Client: The target is a nucleotidyltransferase from Pseudomonadota: MSRDWTFYLEDIVESSTRVLDYTRGMTLDTFRNNDLVVDAVLRNLEVIGEAAKRLPKEARIAMPDIEWAKAAAFRDVIAHHYFGLNIGIVWDVVENKIPDIARSANALLKKVKSKNS

The starting nanobody, numbered sequentially: QVQLVESGGRLVQTGGSLRLSCAASGDTFRIVMTGWFRQAPGKEREFVAAIMWKDSTEYYADSVAGRFTISRDNAKNTVALQMNSLKPEDTAIYYCAAAKKPGRVRVEVYWGQGTQVTVSS

In silico complex, binder last:
């Protein structure tokens, strides 16, 4: 299997897209009051964080605008949420981090797939 | 309604190991996550590690990843933190915490009294 890390990139693209779809049209107030959406977002942030930890330097360098160390720490955000500490931080990730992650990861995935064809 | 009791904090040398334990009692139904926080003198309380009760998914702060391991014994309602390769920066009061979700929306958080860990150089 060539390029084992493309599976992690696919996970990032899929999960970041789901986060954007689930939160379309929401505000912090509607987000914090929708337990189902919050839980779904947190699960997808976990997938993104775990996949980000497994990206090689080659992939991270190809996406220089993304702070991958912070994405890899999304599990801290999730734990803080469950301990009732930082719902505003979860929303900040959704609003201000996920769109860039989705765009950059999708662009790299398309580039990698066109090389394989 | 949930009582948490930590144990195991003591003085250890740099590079040493220590195992903390937290026993949960009382109304433990619907606990969703348990974990550890720590507070060093003059600093804010910070997240260390947590474990999800549903599927045992583990969460670690970057500062302890690879050195600390959280584990859970469902039969005894205990959560443990195995701390290896200890550094002076790990010196803190360690607090056990439990997040309980009795309904769909609210999370109730319970804290233990804390146990002191001191890592000497």

Consultant: Every structure and outcome here is computed, with no measured affinity behind it.

Client: Is Met33→Leu + Met52→Tyr bad news for binding?

Consultant: No, the prediction is neutral, so the start remains the running best. Binder Leu33 covers target Ala79, Tyr82 and Phe83 as methionine does, and Tyr52 keeps the contact with Tyr82. A few neighbouring contacts disappear without evident cost.

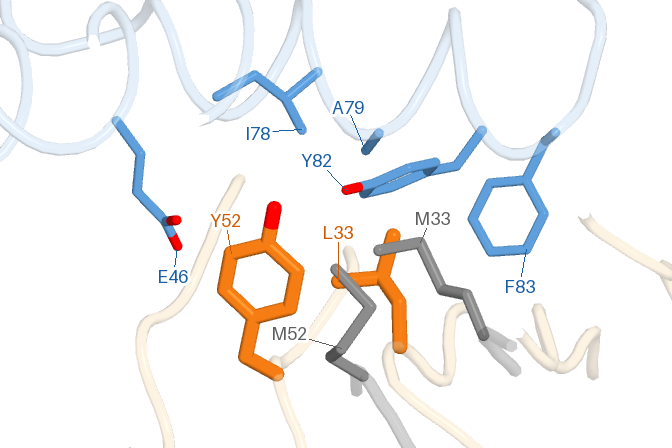
Met33→Leu + Met52→Tyr near target Ala79, Tyr82 and Phe83, with old side chains gray, new ones orange and target residues blue. Dashes in these pictures mark polar contacts in a single prediction; the discussion ignores those that don't recur across predictions.

Client: Following Met33→Lys + Lys101→Gly + Val109→Pro, how does the binder compare?

Consultant: Predicted binding is worse, and the pose is uncertain. Putting charge against target Tyr82 and Phe83 could hurt, as could removing binder Lys101's salt bridges to target Asp35 and Asp39.

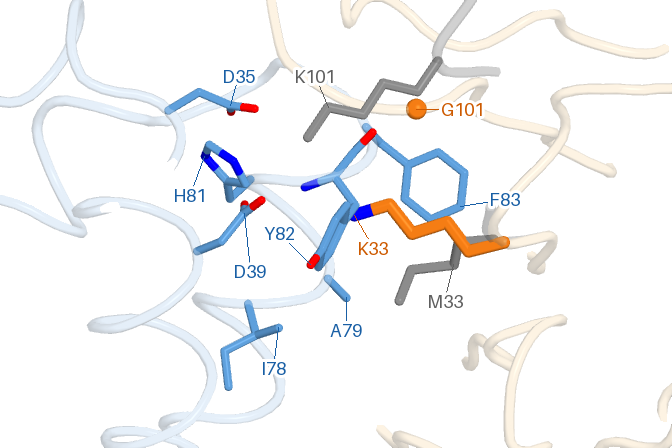
Met33→Lys + Lys101→Gly, overlaid on the earlier pose, near target Asp35, Asp39, Tyr82 and Phe83.

Client: Does Thr57→Asp + Ala97→Arg + Arg104→Lys hurt or help?

Consultant: It is predicted to hurt, leaving no reliable pose. Binder Ala97 sits against target Phe83, where a long, charged arginine may fit poorly, though no edit is isolated.

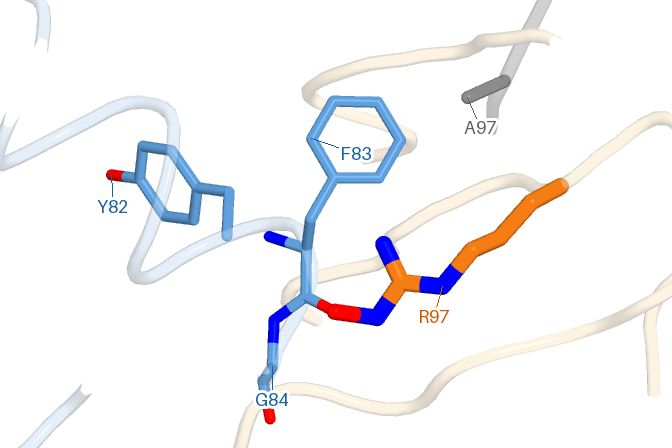
Ala97→Arg near target Tyr82 and Phe83.

Client: Does Thr57→Ile + Tyr59→His improve binding, or is it a liability?

Consultant: It's a predicted liability. Binder Tyr59 rests on target Arg75 and Ile78, which histidine might cover less well, but the mutant's placement is too uncertain to tell.

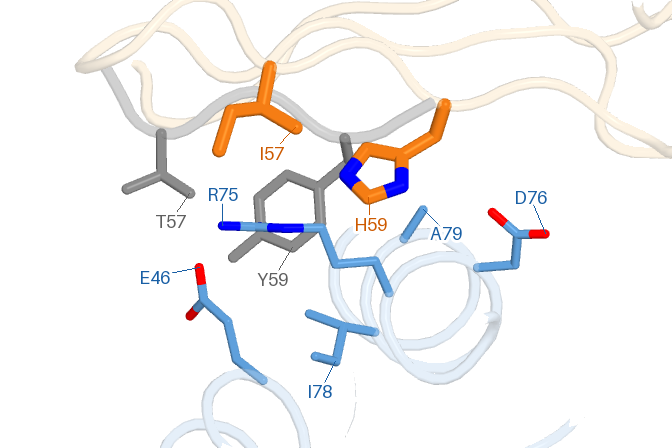
Thr57→Ile + Tyr59→His near target Arg75 and Ile78.

Client: Will Gly35→Asn let the binder engage more strongly?

Consultant: No, less strongly in the prediction, with no settled pose. Binder Gly35, in CDR1, grazes target Phe83, so a polar side chain probably intrudes beside that ring.

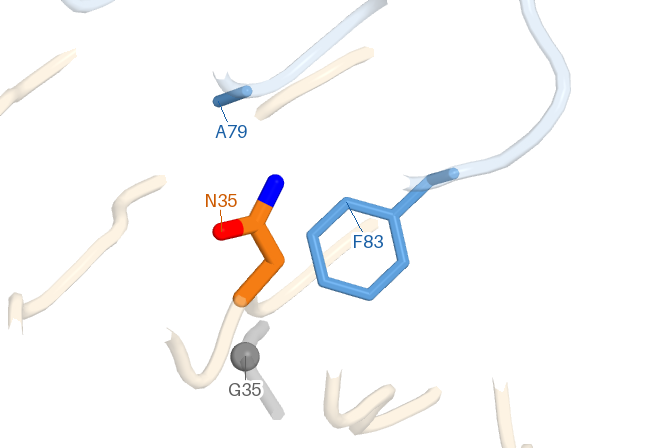
Gly35→Asn near target Ala79 and Phe83.

Client: Could Val32→Tyr + Gly35→Ala + Val109→Pro give the target a stronger partner?

Consultant: No, a predicted equivalent, so it isn't kept. These binder positions border target Tyr82 and Phe83. Alanine may be small enough to fit, though the pose is doubtful.

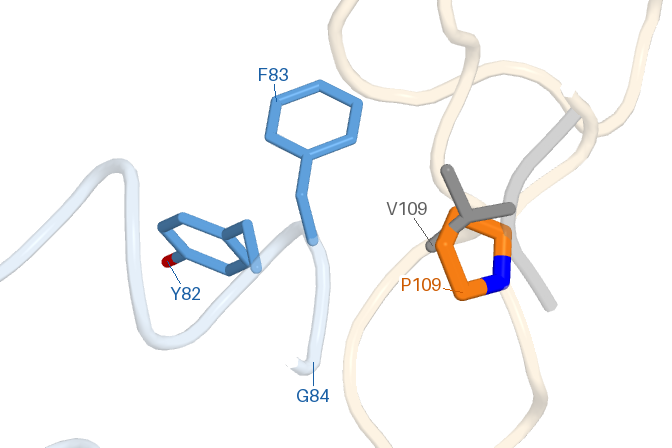
Val109→Pro near target Tyr82 and Phe83.

Client: Is Val107→Leu bad news?

Consultant: No, it's predicted to be neutral. In CDR3, leucine settles against target Tyr82, which valine only brushes, but that brings no clear gain and valine stays.

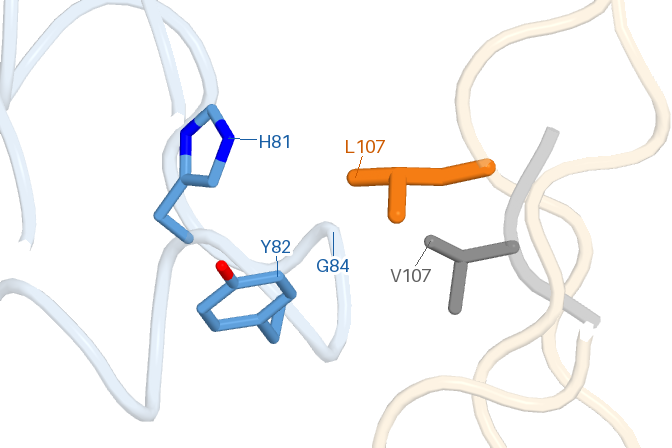
Val107→Leu near target His81 and Tyr82.

Client: How does Lys54→Arg + Thr57→Tyr + Tyr59→Ile compare with the running best?

Consultant: It is predicted to bind better and becomes the running best. The pose shifts around these CDR2 edits. Arg54 forms a salt bridge with target Glu46 that lysine lacks, despite the target's nearby Arg43 and Arg75. Tyr57 hydrogen-bonds to target Lys53 and lies against Arg75, while Ile59 moves onto target Asp76. Binder Asp55 also pairs with Arg75. No single edit can take the credit.

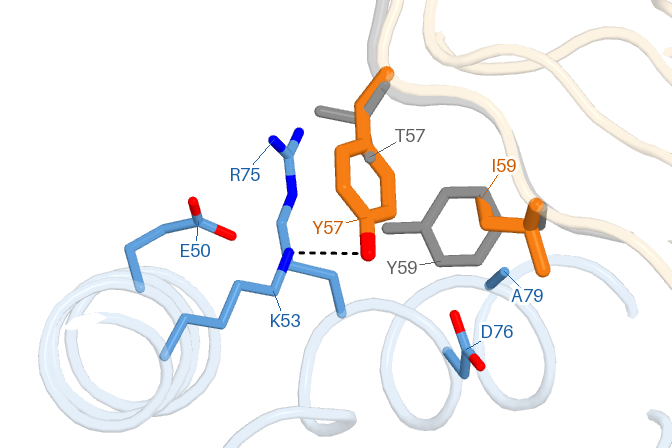
Thr57→Tyr + Tyr59→Ile near target Lys53, Arg75 and Asp76, with the old binder overlaid on the new pose.

Client: Does Tyr57→Arg hurt or help?

Consultant: It hurts in the prediction, and the pose becomes unreliable. It replaces a ring touching target Lys53 and Arg75 with a positive charge they probably repel.

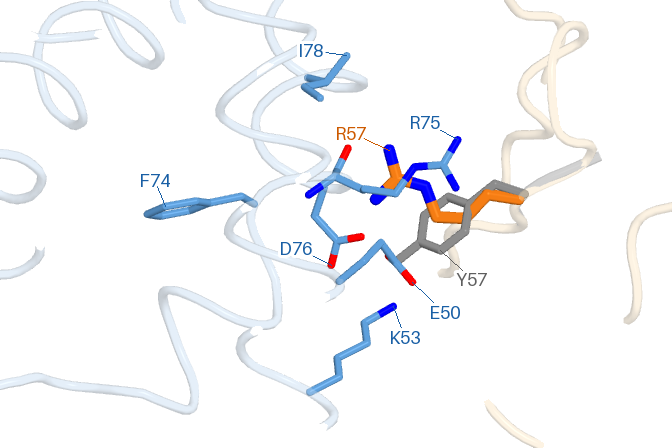
Tyr57→Arg, overlaid on the earlier pose, near target Lys53 and Arg75.

Client: Is Gly35→Leu + Ile59→Leu an improvement or a liability?

Consultant: A large predicted liability, with no dependable pose. I suspect Leu35 crowds target Phe83, though changing binder Ile59's fit against target Asp76 may contribute.

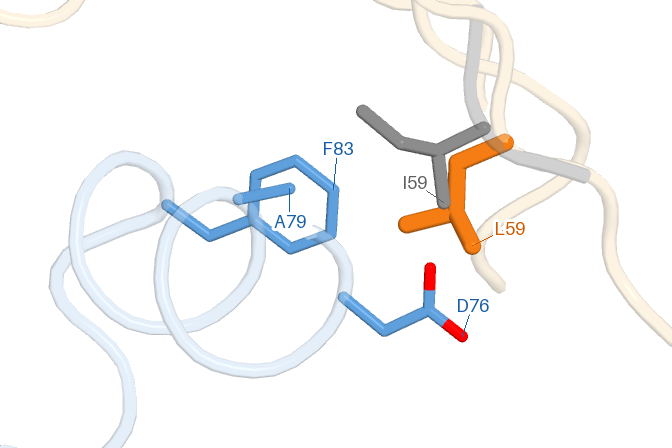
Ile59→Leu near target Asp76 and Ala79.

Client: Will Met52→Tyr alone make the binder engage more strongly?

Consultant: Yes, predicted binding strengthens, and the edit is kept. In the shifted pose, binder Met52 lies against target Arg75 and Ile78. Tyrosine keeps the Arg75 contact and adds a hydrogen bond to its backbone. In the earlier, neutral pairing it faced target Tyr82, so its value seems to depend on the pose.

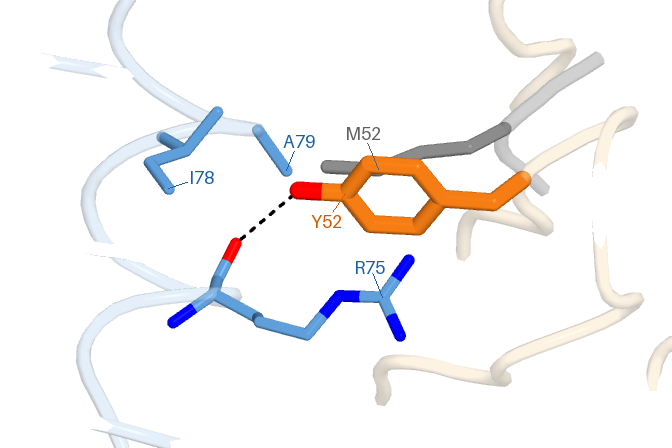
Met52→Tyr near target Arg75, Ile78 and Ala79.

Client: Could Met33→Leu + Tyr57→Arg + Val105→Thr make a stronger partner?

Consultant: No, a far weaker one is predicted, its placement unresolved. Arg57 already hurts alone, and threonine adds polarity where binder Val105 meets target Asp35 and Leu36.

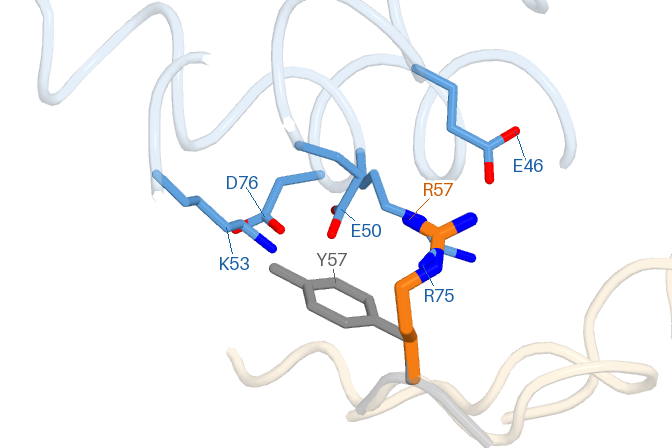
Tyr57→Arg, overlaid on the earlier pose, near target Lys53 and Arg75.

Client: Is Tyr52→Gly + Ile59→Leu bad news?

Consultant: Yes, predicted binding suffers. Glycine gives up the packing and backbone hydrogen bond with target Arg75, and binder Arg54 loses target Glu46. Leu59 moves from target Asp76 to Arg75, Ile78 and Ala79, apparently without compensating.

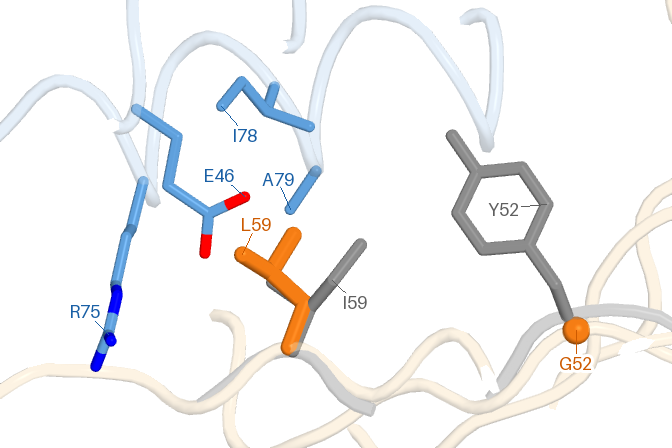
Tyr52→Gly + Ile59→Leu near target Arg75, Ile78 and Ala79, with the old binder overlaid on the new pose.

Client: Following Tyr57→Trp + Arg104→Phe, how does the binder compare?

Consultant: Predicted binding is far worse. Tryptophan still touches target Lys53 and Arg75 but lacks tyrosine's hydrogen bond to Lys53. Binder position 104 only skims target Asp39 either way. The contacts don't fully explain so large a drop.

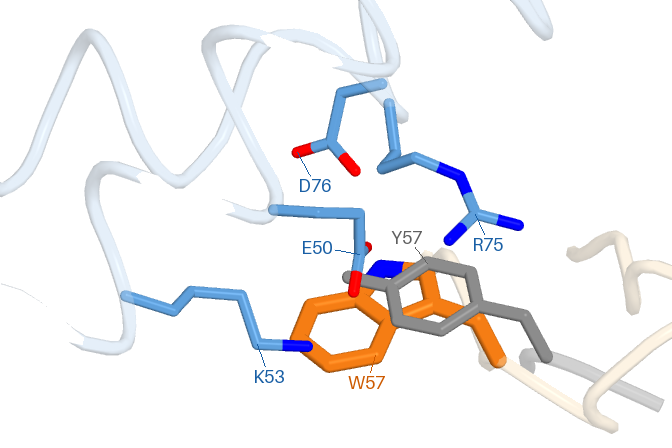
Tyr57→Trp near target Lys53 and Arg75.

Client: Does Asp55→Arg + Tyr57→His hurt or help?

Consultant: It is predicted to hurt badly. The charge reversal removes the salt bridge to target Arg75 and puts Arg55 near target Arg43. His57 trades target Lys53 for Glu46, while binder Tyr52 loses its hydrogen bond and Arg54 its salt bridge.

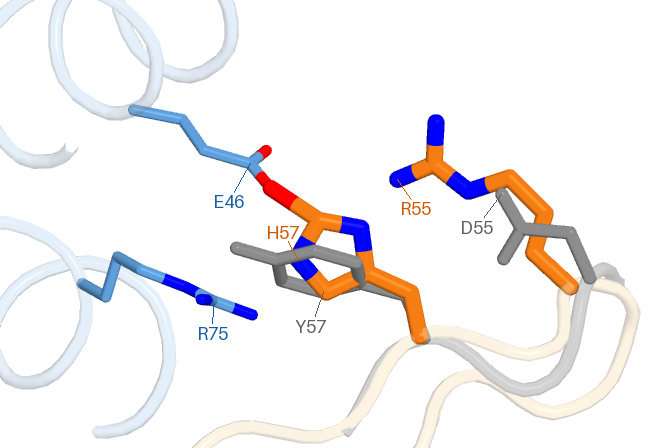
Asp55→Arg + Tyr57→His near target Glu46 and Arg75, with the old binder overlaid on the new pose.

Client: Does Met33→Leu + Lys101→Arg improve binding, or is it a liability?

Consultant: It improves predicted binding, and both edits carry forward. Leu33 keeps methionine's hydrophobic contacts, and binder Tyr52 gains a hydrogen bond to target Ala79's backbone. Yet Arg101 loses lysine's salt bridge to target Asp39, so the contacts only partly explain the gain.

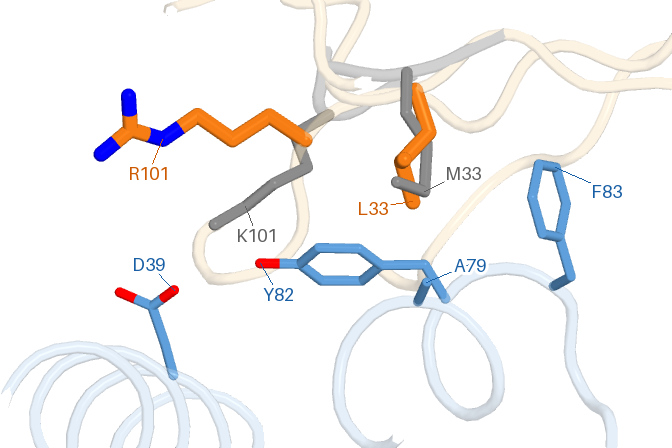
Met33→Leu + Lys101→Arg near target Asp39, Ala79, Tyr82 and Phe83.

Client: Will Pro102→Ile + Arg104→Glu let it engage more strongly?

Consultant: Yes, more strongly by prediction, making this the running best. Ile102 gives up proline's contact with target Tyr82, and Glu104 just reaches target Arg43, where negative charge may suit. Binder Tyr57 gains a hydrogen bond to target Asp76, so the benefit could be indirect.

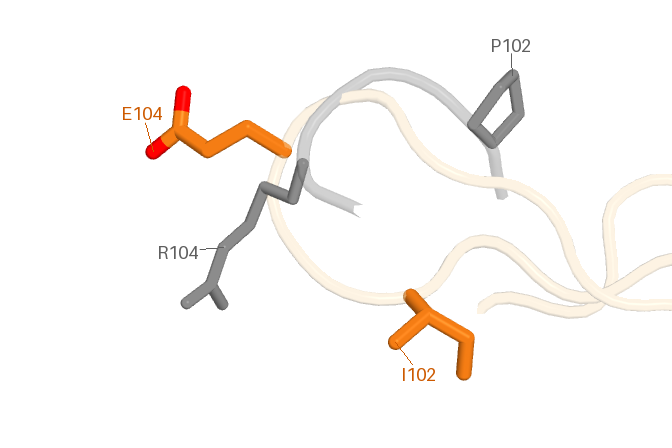
Pro102→Ile + Arg104→Glu, with the old binder overlaid on the new pose and no target residue near enough to draw.

Client: Could Gly35→Ile give the target a stronger partner?

Consultant: No, a far weaker one is predicted. Isoleucine does pack against target Phe83, but binder Val32, Phe47 and Tyr52 each lose a contact. Despite new contacts elsewhere, the added bulk probably disturbs the fit.

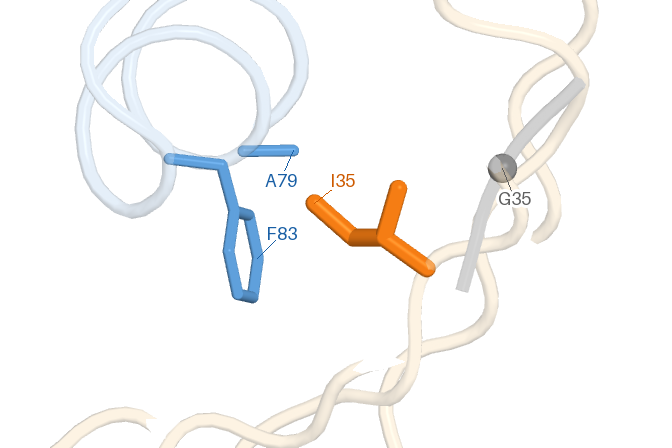
Gly35→Ile near target Ala79 and Phe83.

Client: Which design is best overall?

Consultant: The mutant that adds Pro102→Ile + Arg104→Glu. Its modelled interface is confident, and its predicted binding is far better than the start's: QVQLVESGGRLVQTGGSLRLSCAASGDTFRIVLTGWFRQAPGKEREFVAAIYWRDSYEIYADSVAGRFTISRDNAKNTVALQMNSLKPEDTAIYYCAAAKRIGEVRVEVYWGQGTQVTVSS

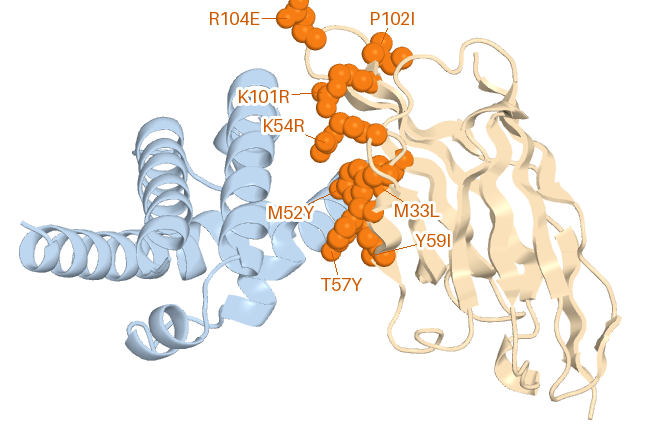
The final complex, with the target pale blue, the binder pale orange and changed side chains as orange spheres.

Client: What does this target want from a binder?

Consultant: The predictions favor hydrophobic cover for target Ala79, Tyr82, Phe83 and Leu85, supplied by binder Val32, Leu33, Phe37, Phe47, Ala97, Val107 and Val109. Binder position 35 should stay tiny, preferably glycine.

Around target Arg75, they favor tyrosines at binder 52 and 57, which both pack and hydrogen-bond, with Ile59 against target Asp76. Binder Asp55 pairs with target Arg75, and Arg54 with target Glu46. In the final model, binder Arg101 also reaches target Asp39, beside Val105 on target Asp35 and Leu36.

They disfavor bulk at binder 35 and arginine at 57. Less certainly, since these come with other edits, avoid charge at 33 or 97, reversing Asp55, and removing the ring at 52.